# Reading a nanobody interface, edit by edit

The target was a DUF3227 domain-containing protein, or possibly one domain of it, from a Candidatus Bathyarchaeota archaeon.

Target sequence: MDEFERLLLKTIDETLRYTFGDVTTQAIYDYLEKKSCPISEIPRKLNTFSIELRMILGTGRRQILGSAAILEKTILKKLCLKLGIEFNEKGPVVFSDYIKKLREVYNHGKVRKF

Starting nanobody: QVQLVESGGGLVQAGGSLRLSCAASGSISSDYIVGWYRQAPGKQRELVATILGFGYTGYADSVKGRFTISRDNAKNTVYLQMNSLKPEDTAVYYCRHDLYGGDGLPEYWGQGTQVTVSS

Predicted starting complex, target first:
Amino acid sequence: MDEFERLLLKTIDETLRYTFGDVTTQAIYDYLEKKSCPISEIPRKLNTFSIELRMILGTGRRQILGSAAILEKTILKKLCLKLGIEFNEKGPVVFSDYIKKLREVYNHGKVRKF
Amino acid sequence: QVQLVESGGGLVQAGGSLRLSCAASGSISSDYIVGWYRQAPGKQRELVATILGFGYTGYADSVKGRFTISRDNAKNTVYLQMNSLKPEDTAVYYCRHDLYGGDGLPEYWGQGTQVTVSS
Repeated sequence: MDEFERLLLKTIDETLRYTFGDVTTQAIYDYLEKKSCPISEIPRKLNTFSIELRMILGTGRRQILGSAAILEKTILKKLCLKLGIEFNEKGPVVFSDYIKKLREVYNHGKVRKF
Repeated sequence: QVQLVESGGGLVQAGGSLRLSCAASGSISSDYIVGWYRQAPGKQRELVATILGFGYTGYADSVKGRFTISRDNAKNTVYLQMNSLKPEDTAVYYCRHDLYGGDGLPEYWGQGTQVTVSS
């Protein structure tokens, strides 16, 4: 697991625990594990993570964002802050696509620091 | 827009049972996690039970085997069945709904319902 993936997992975990508390966060992780998406696999199964969050939390109502979408946006904003990257409201809509973009920027920024 | 109203609290003898209700007022999202929290005087608020989709639930160790959280989607109501009550369960109980609106995390709390367990 590389440095970016560790930061992503830390950001996910912190966001879940801040939002829902430890008991609820553990129940979410237990569900994800049954869906073959244990914590260690999340960085490689981002589409599964995003889909299953919507299944267990709900997708929301028309004109009102659901908990999964709000949570994903919060994770992205916090990750951007930790990376020193400005969050782009017009960036990729799909969570996994946004993470892929952040990884690309992170890798280029890491090289440019030399 | 969505308010959760707790009810069902009261005075009960140790070993007794109570059933708390958490009813949504106004429009309900199909998207929700509901948690039951409690706060005793001088103590921090703690999560005691939570319910997610597909019947997944979580419980604090202090209430496992005694408390059961359930949902009736037809009534837009979440219940906390509390059995084998102990004086240590005395607290104001709150239900809390999931994230709504904006970019922030939800911080809304209802008025709560008092549960008092006598020796």

The site comprised helical target residues within T19–K34, M55–L57 and S67–T74, plus the G58–G60 loop. Numbering runs sequentially along each chain, not by an antibody scheme. All structures and binding effects here were model predictions, and experiments might show otherwise.

Each mutant was compared with the incumbent, the best design up to that point.

## 1. D98Q

Binder D98, in CDR3, had no stable contact with the target. Glutamine was predicted to strengthen binding, and this mutant became the incumbent. Q98 hydrogen-bonded to the backbone of target T19 and packed against F20. A longer, neutral side chain probably suited that aromatic neighbor better than a carboxylate.

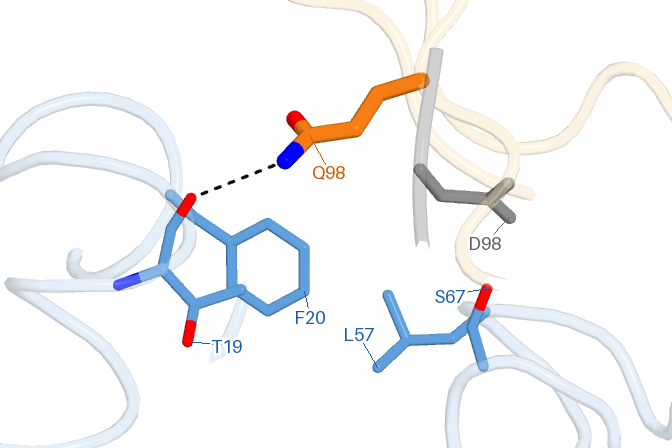
D98Q near target T19, F20, L57 and S67, with the old side chain gray, the new one orange and target residues blue. Only one of the repeated predictions is pictured each time, with dashes for its possible hydrogen bonds; a bond that most other predictions lack is treated as absent in the text.

## 2. F54V

In CDR2, F54 lay against target M55. The calculation favored valine, which was carried forward. V54 touched both Y31 and M55, while binder T50 gained packing on target V23 and binder Y100 a hydrogen bond to T74. The compact side chain may have let the nanobody seat more closely.

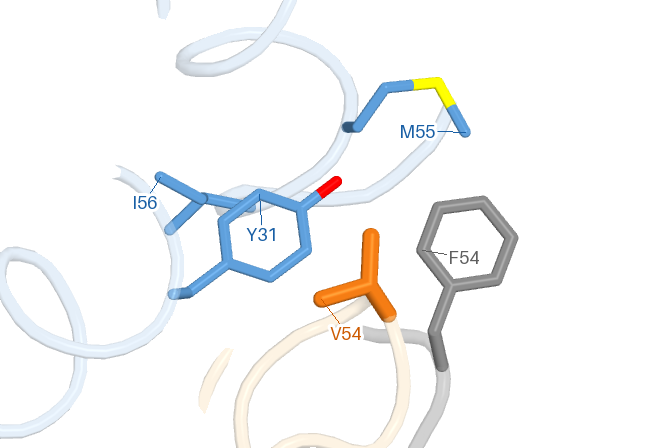
F54V with target Y31, M55 and I56.

## 3. L52V

CDR2's L52 packed against target A27, I28 and I56. With valine, the design was far less likely to bind, by the model, and leucine stayed. No reliable pose emerged. Valine is shorter and branches nearer the backbone, so it probably could not fill this hydrophobic patch.

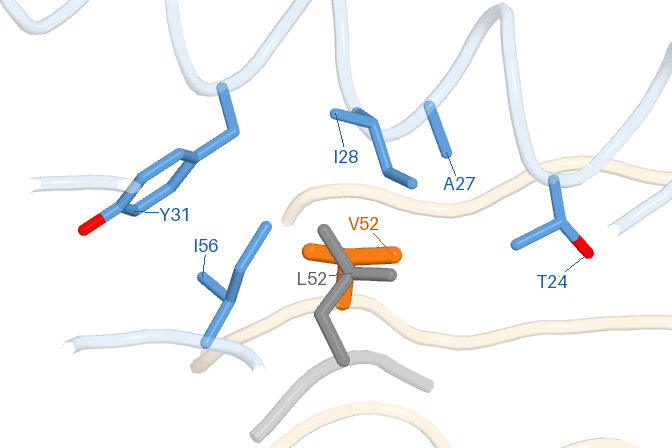
L52V with target T24, A27, I28, Y31 and I56.

## 4. G53P

Binder G53, also in CDR2, formed a backbone-to-backbone hydrogen bond with target I56. The proline mutant was a poorer predicted binder and was dropped. P53 packed on I56 without that bond, plausibly because proline has no backbone NH to donate. Binder Q98 also lost target T19 and F20, and binder I33 lost L57.

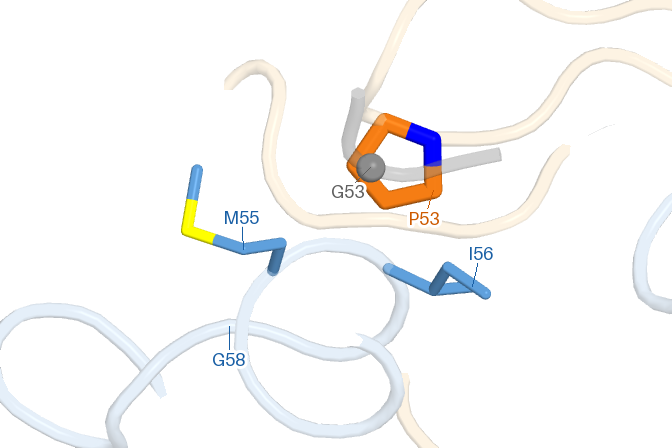
G53P beside target M55, I56 and G58.

## 5. G58M

The binder's G58, in CDR2, only grazed target V23 and A27. Methionine was predicted to weaken binding greatly, so the incumbent stood. M58 packed on V23, Q26 and A27, and binder Y56 reached A27, but binder T50 lost V23. Despite the added contacts, the bulk probably crowded the helix.

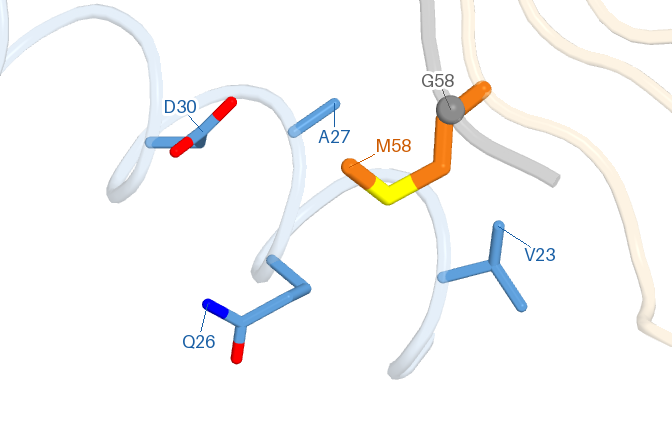
G58M facing target V23, Q26, A27 and D30.

## 6. Y56F

Binder Y56 rested its CDR2 ring on target D30, Y31 and K34. Phenylalanine was strongly disfavored by the calculation and was not kept. The pose shifted, placing F56 against A27, I28, Y31 and I56. Binder L52 and D103 found new partners, but I33 and T50 lost packing. Tyrosine's hydroxyl may have suited the charged surroundings, whereas the bare ring preferred a more hydrophobic spot.

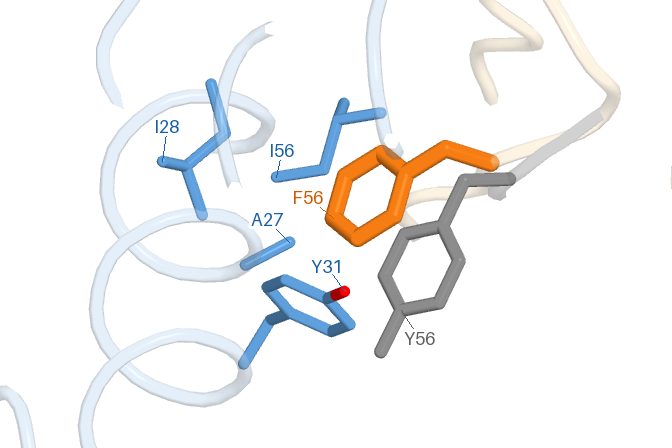
Y56F with target A27, I28, Y31 and I56, the old binder superimposed on the new pose.

## 7. D31N

In CDR1, binder D31 touched G58 of the target loop. The asparagine mutant was expected to be a stronger binder and took over as incumbent. N31 packed on target T59 and hydrogen-bonded to it, backbone included, although binder Q98 lost its bond to T19. An amide can donate as well as accept hydrogen bonds, which may have suited this loop.

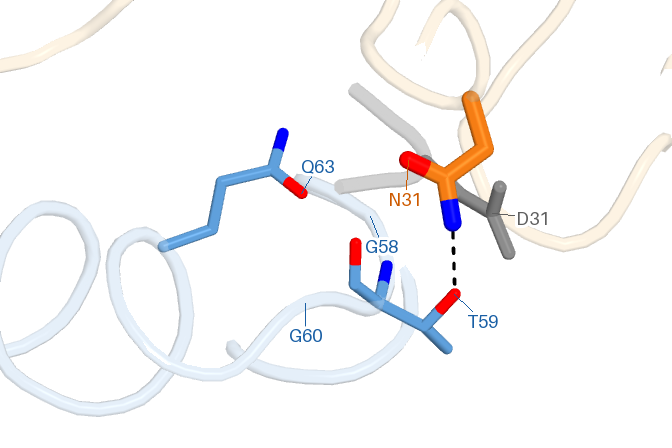
D31N near target G58, T59, G60 and Q63.

## 8. Y100T

CDR3's Y100 packed on target T19, I70 and L71, hydrogen-bonded to T74, and bonded through its backbone to S67. Threonine gave a much poorer predicted binder, and tyrosine remained. The model found no convincing pose. A short, polar side chain presumably could not cover this largely hydrophobic surface.

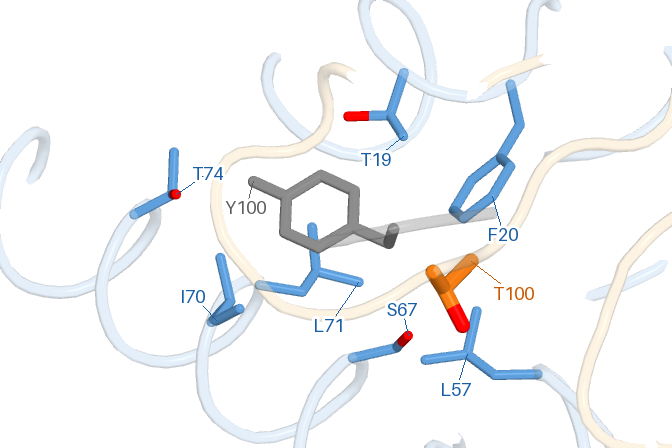
Y100T overlaid on the earlier design's pose, with target T19, F20, L57, S67, I70, L71 and T74.

## 9. G53S

Binder G53 shared its backbone hydrogen bond with target I56. Serine left predicted binding essentially unchanged, and the incumbent stayed. S53 hydrogen-bonded to the backbones of M55 and I56, and binder V54 gained contact with I56. The new bonding may only have repaid the cost of taking a hydroxyl out of water.

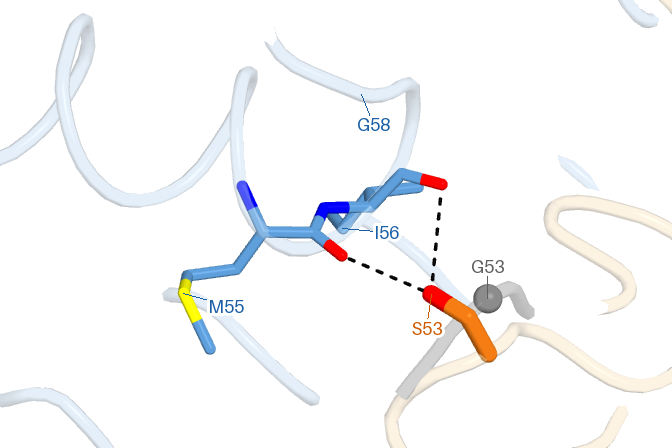
G53S beside target M55, I56 and G58.

## 10. L52T

Binder L52 occupied the patch formed by target A27, I28 and I56. The calculation heavily disfavored threonine, so leucine was retained. Again no dependable pose appeared. Threonine shares valine's short, branched shape and adds polarity, reinforcing the inference that this patch needed leucine's hydrophobic reach.

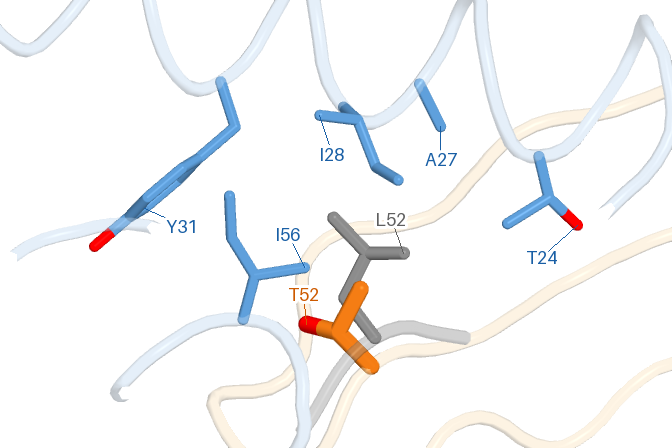
L52T overlaid on the earlier design's pose, with target T24, A27, I28, Y31 and I56.

## 11. G58I

Binder G58 made only faint contact with target V23 and A27. The isoleucine mutant was expected to be a far weaker binder and was discarded. It could not be placed with confidence. Branching so near the backbone was probably hard to accommodate against the helix.

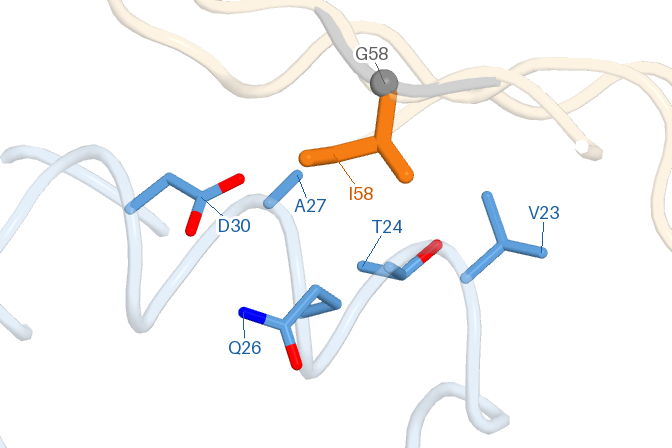
G58I overlaid on the earlier design's pose, with target V23, T24, Q26, A27 and D30.

## 12. G53A

Binder G53 met target I56 backbone to backbone. With alanine the design was more likely to bind, by the model, and it became the incumbent. A53 kept the same hydrogen bond, so the contacts did not explain the gain. A methyl group may have steadied the loop without serine's polarity or proline's missing NH.

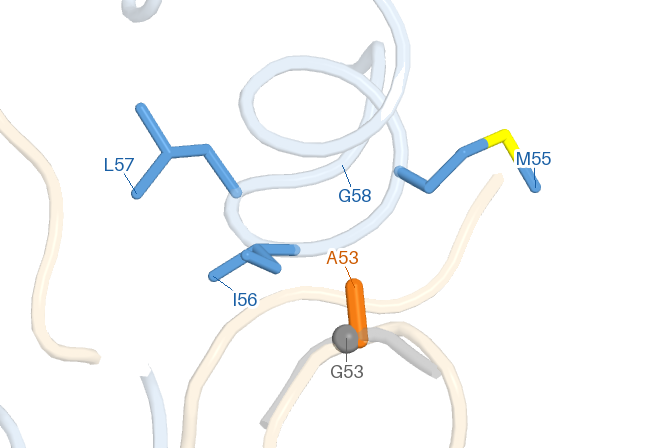
G53A with target M55, I56, L57 and G58.

## 13. V54M

Binder V54 sat against target Y31 and M55. Methionine was predicted to weaken binding sharply, and valine stayed. M54 touched M55 and I56 but not Y31. Binder A53 gained packing on I56 while I33 lost it, and binder Q98 lost the hydrogen bonds it had by then formed with T24 and the F20 backbone. The longer chain apparently disturbed the wider fit.

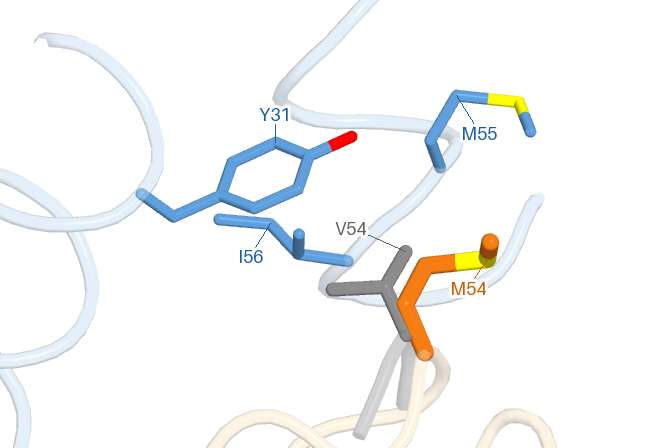
V54M with target Y31, M55 and I56.

## 14. V54A

The incumbent's V54 bridged target Y31 and M55. Alanine made a far poorer predicted binder and was set aside. A54 merely brushed M55 and I56. Binder A53, L99 and L105 gained contacts, but I33 and Q98 suffered the same losses as with methionine. Alanine seemed too small to span the gap.

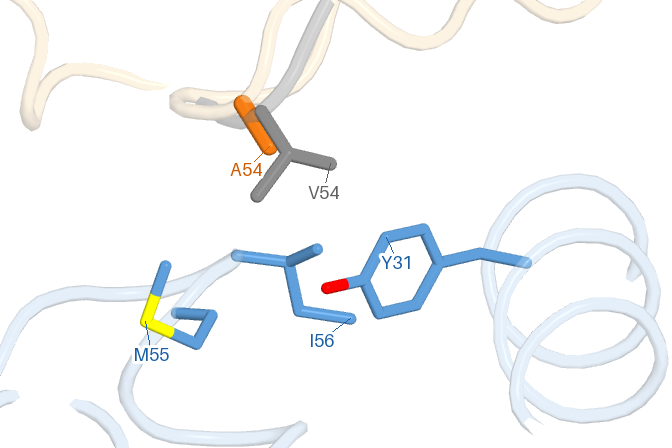
V54A with target Y31, M55 and I56.

## 15. S30N

In CDR1, S30 hydrogen-bonded to the backbones of target T59 and G60. The calculation neither favored nor disfavored asparagine, so serine remained. N30 bonded to T59 alone, suggesting that either small polar residue could serve beside this loop.

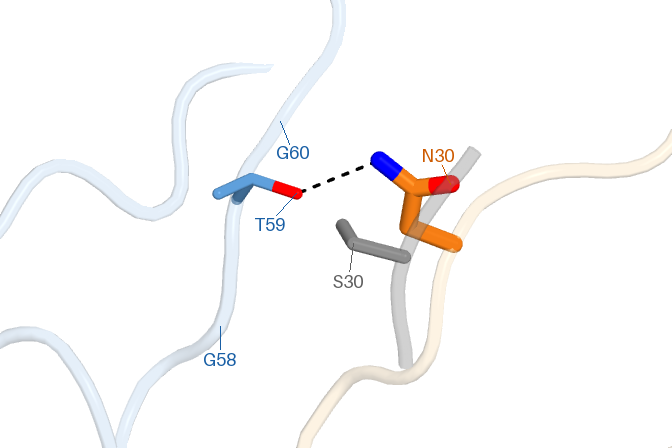
S30N near target G58, T59 and G60.

## 16. Y100L

Binder Y100 covered target T19, I70 and L71, with hydrogen bonds to S67 and T74. The leucine mutant was about as likely to bind, by the model, and did not displace the incumbent. L100 packed on T19, S67, I70 and L71 without those bonds, and binder A53 gained L57. Set beside threonine, this suggested that hydrophobic coverage mattered more than tyrosine's hydroxyl.

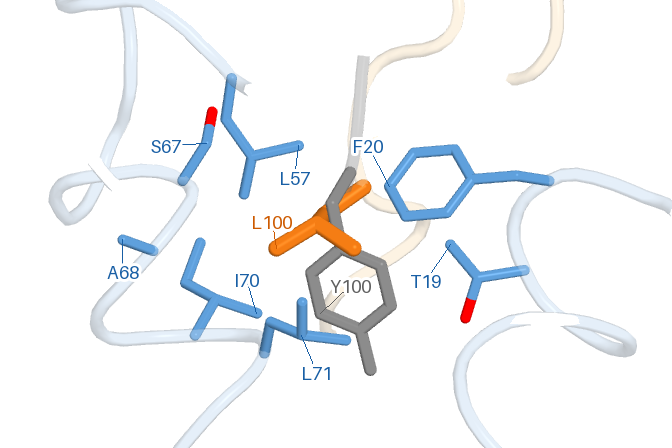
Y100L with target T19, F20, L57, S67, A68, I70 and L71.

## 17. G58N

Binder G58 lay just within reach of target V23 and A27. Asparagine was expected to give a weaker binder, and glycine stayed. N58 packed on V23, Q26 and A27 and hydrogen-bonded to the V23 backbone. Binder Y32 and L105 gained contacts with R61 and R62, respectively, while Y56 lost A27. Even this smaller, polar side chain probably crowded the helix.

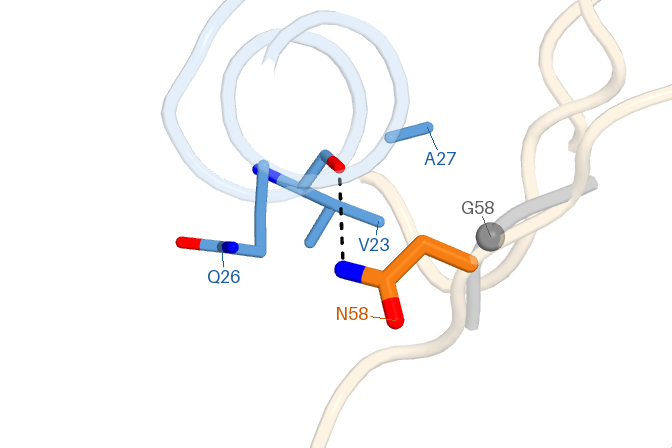
G58N facing target V23, Q26 and A27.

## What this target wants from a binder

The best design was mutant 12, carrying D31N+G53A+F54V+D98Q. It was a far better predicted binder than the start, with a confidently modelled interface.

Final sequence: QVQLVESGGGLVQAGGSLRLSCAASGSISSNYIVGWYRQAPGKQRELVATILAVGYTGYADSVKGRFTISRDNAKNTVYLQMNSLKPEDTAVYYCRHQLYGGDGLPEYWGQGTQVTVSS

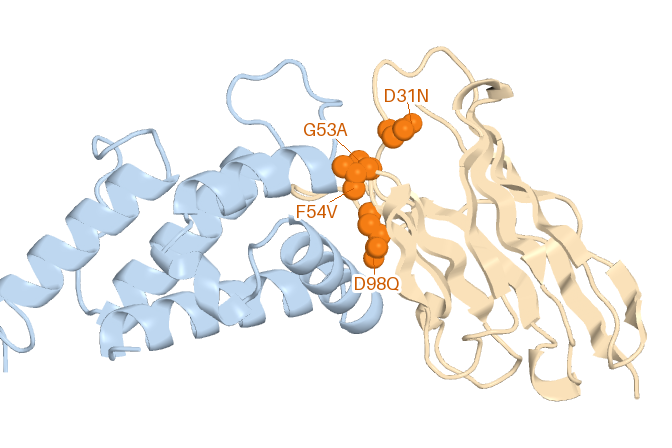
The final complex, with the target pale blue, the binder pale orange and side chains changed from the start as orange spheres.

The predictions favored a closely fitted CDR2: leucine at 52 against target A27, I28 and I56; alanine at 53, preserving the backbone bond to I56; valine at 54 against Y31 and M55; tyrosine at 56 beside D30 and K34; and glycine at 58. Binder I33, L47 and T50 added packing but were never varied.

In CDR3, they favored glutamine at 98, ultimately against target F20 and T24, and a sizeable hydrophobic side chain, tyrosine or leucine, at 100. In CDR1, serine or asparagine served at 30, and asparagine was preferred at 31, although it held no steady contact in the final model.

The calculation argued against short replacements at 52 or 100, proline at 53, larger or smaller residues at 54, removing the hydroxyl at 56, and added bulk at 58, even when that bulk brought new contacts.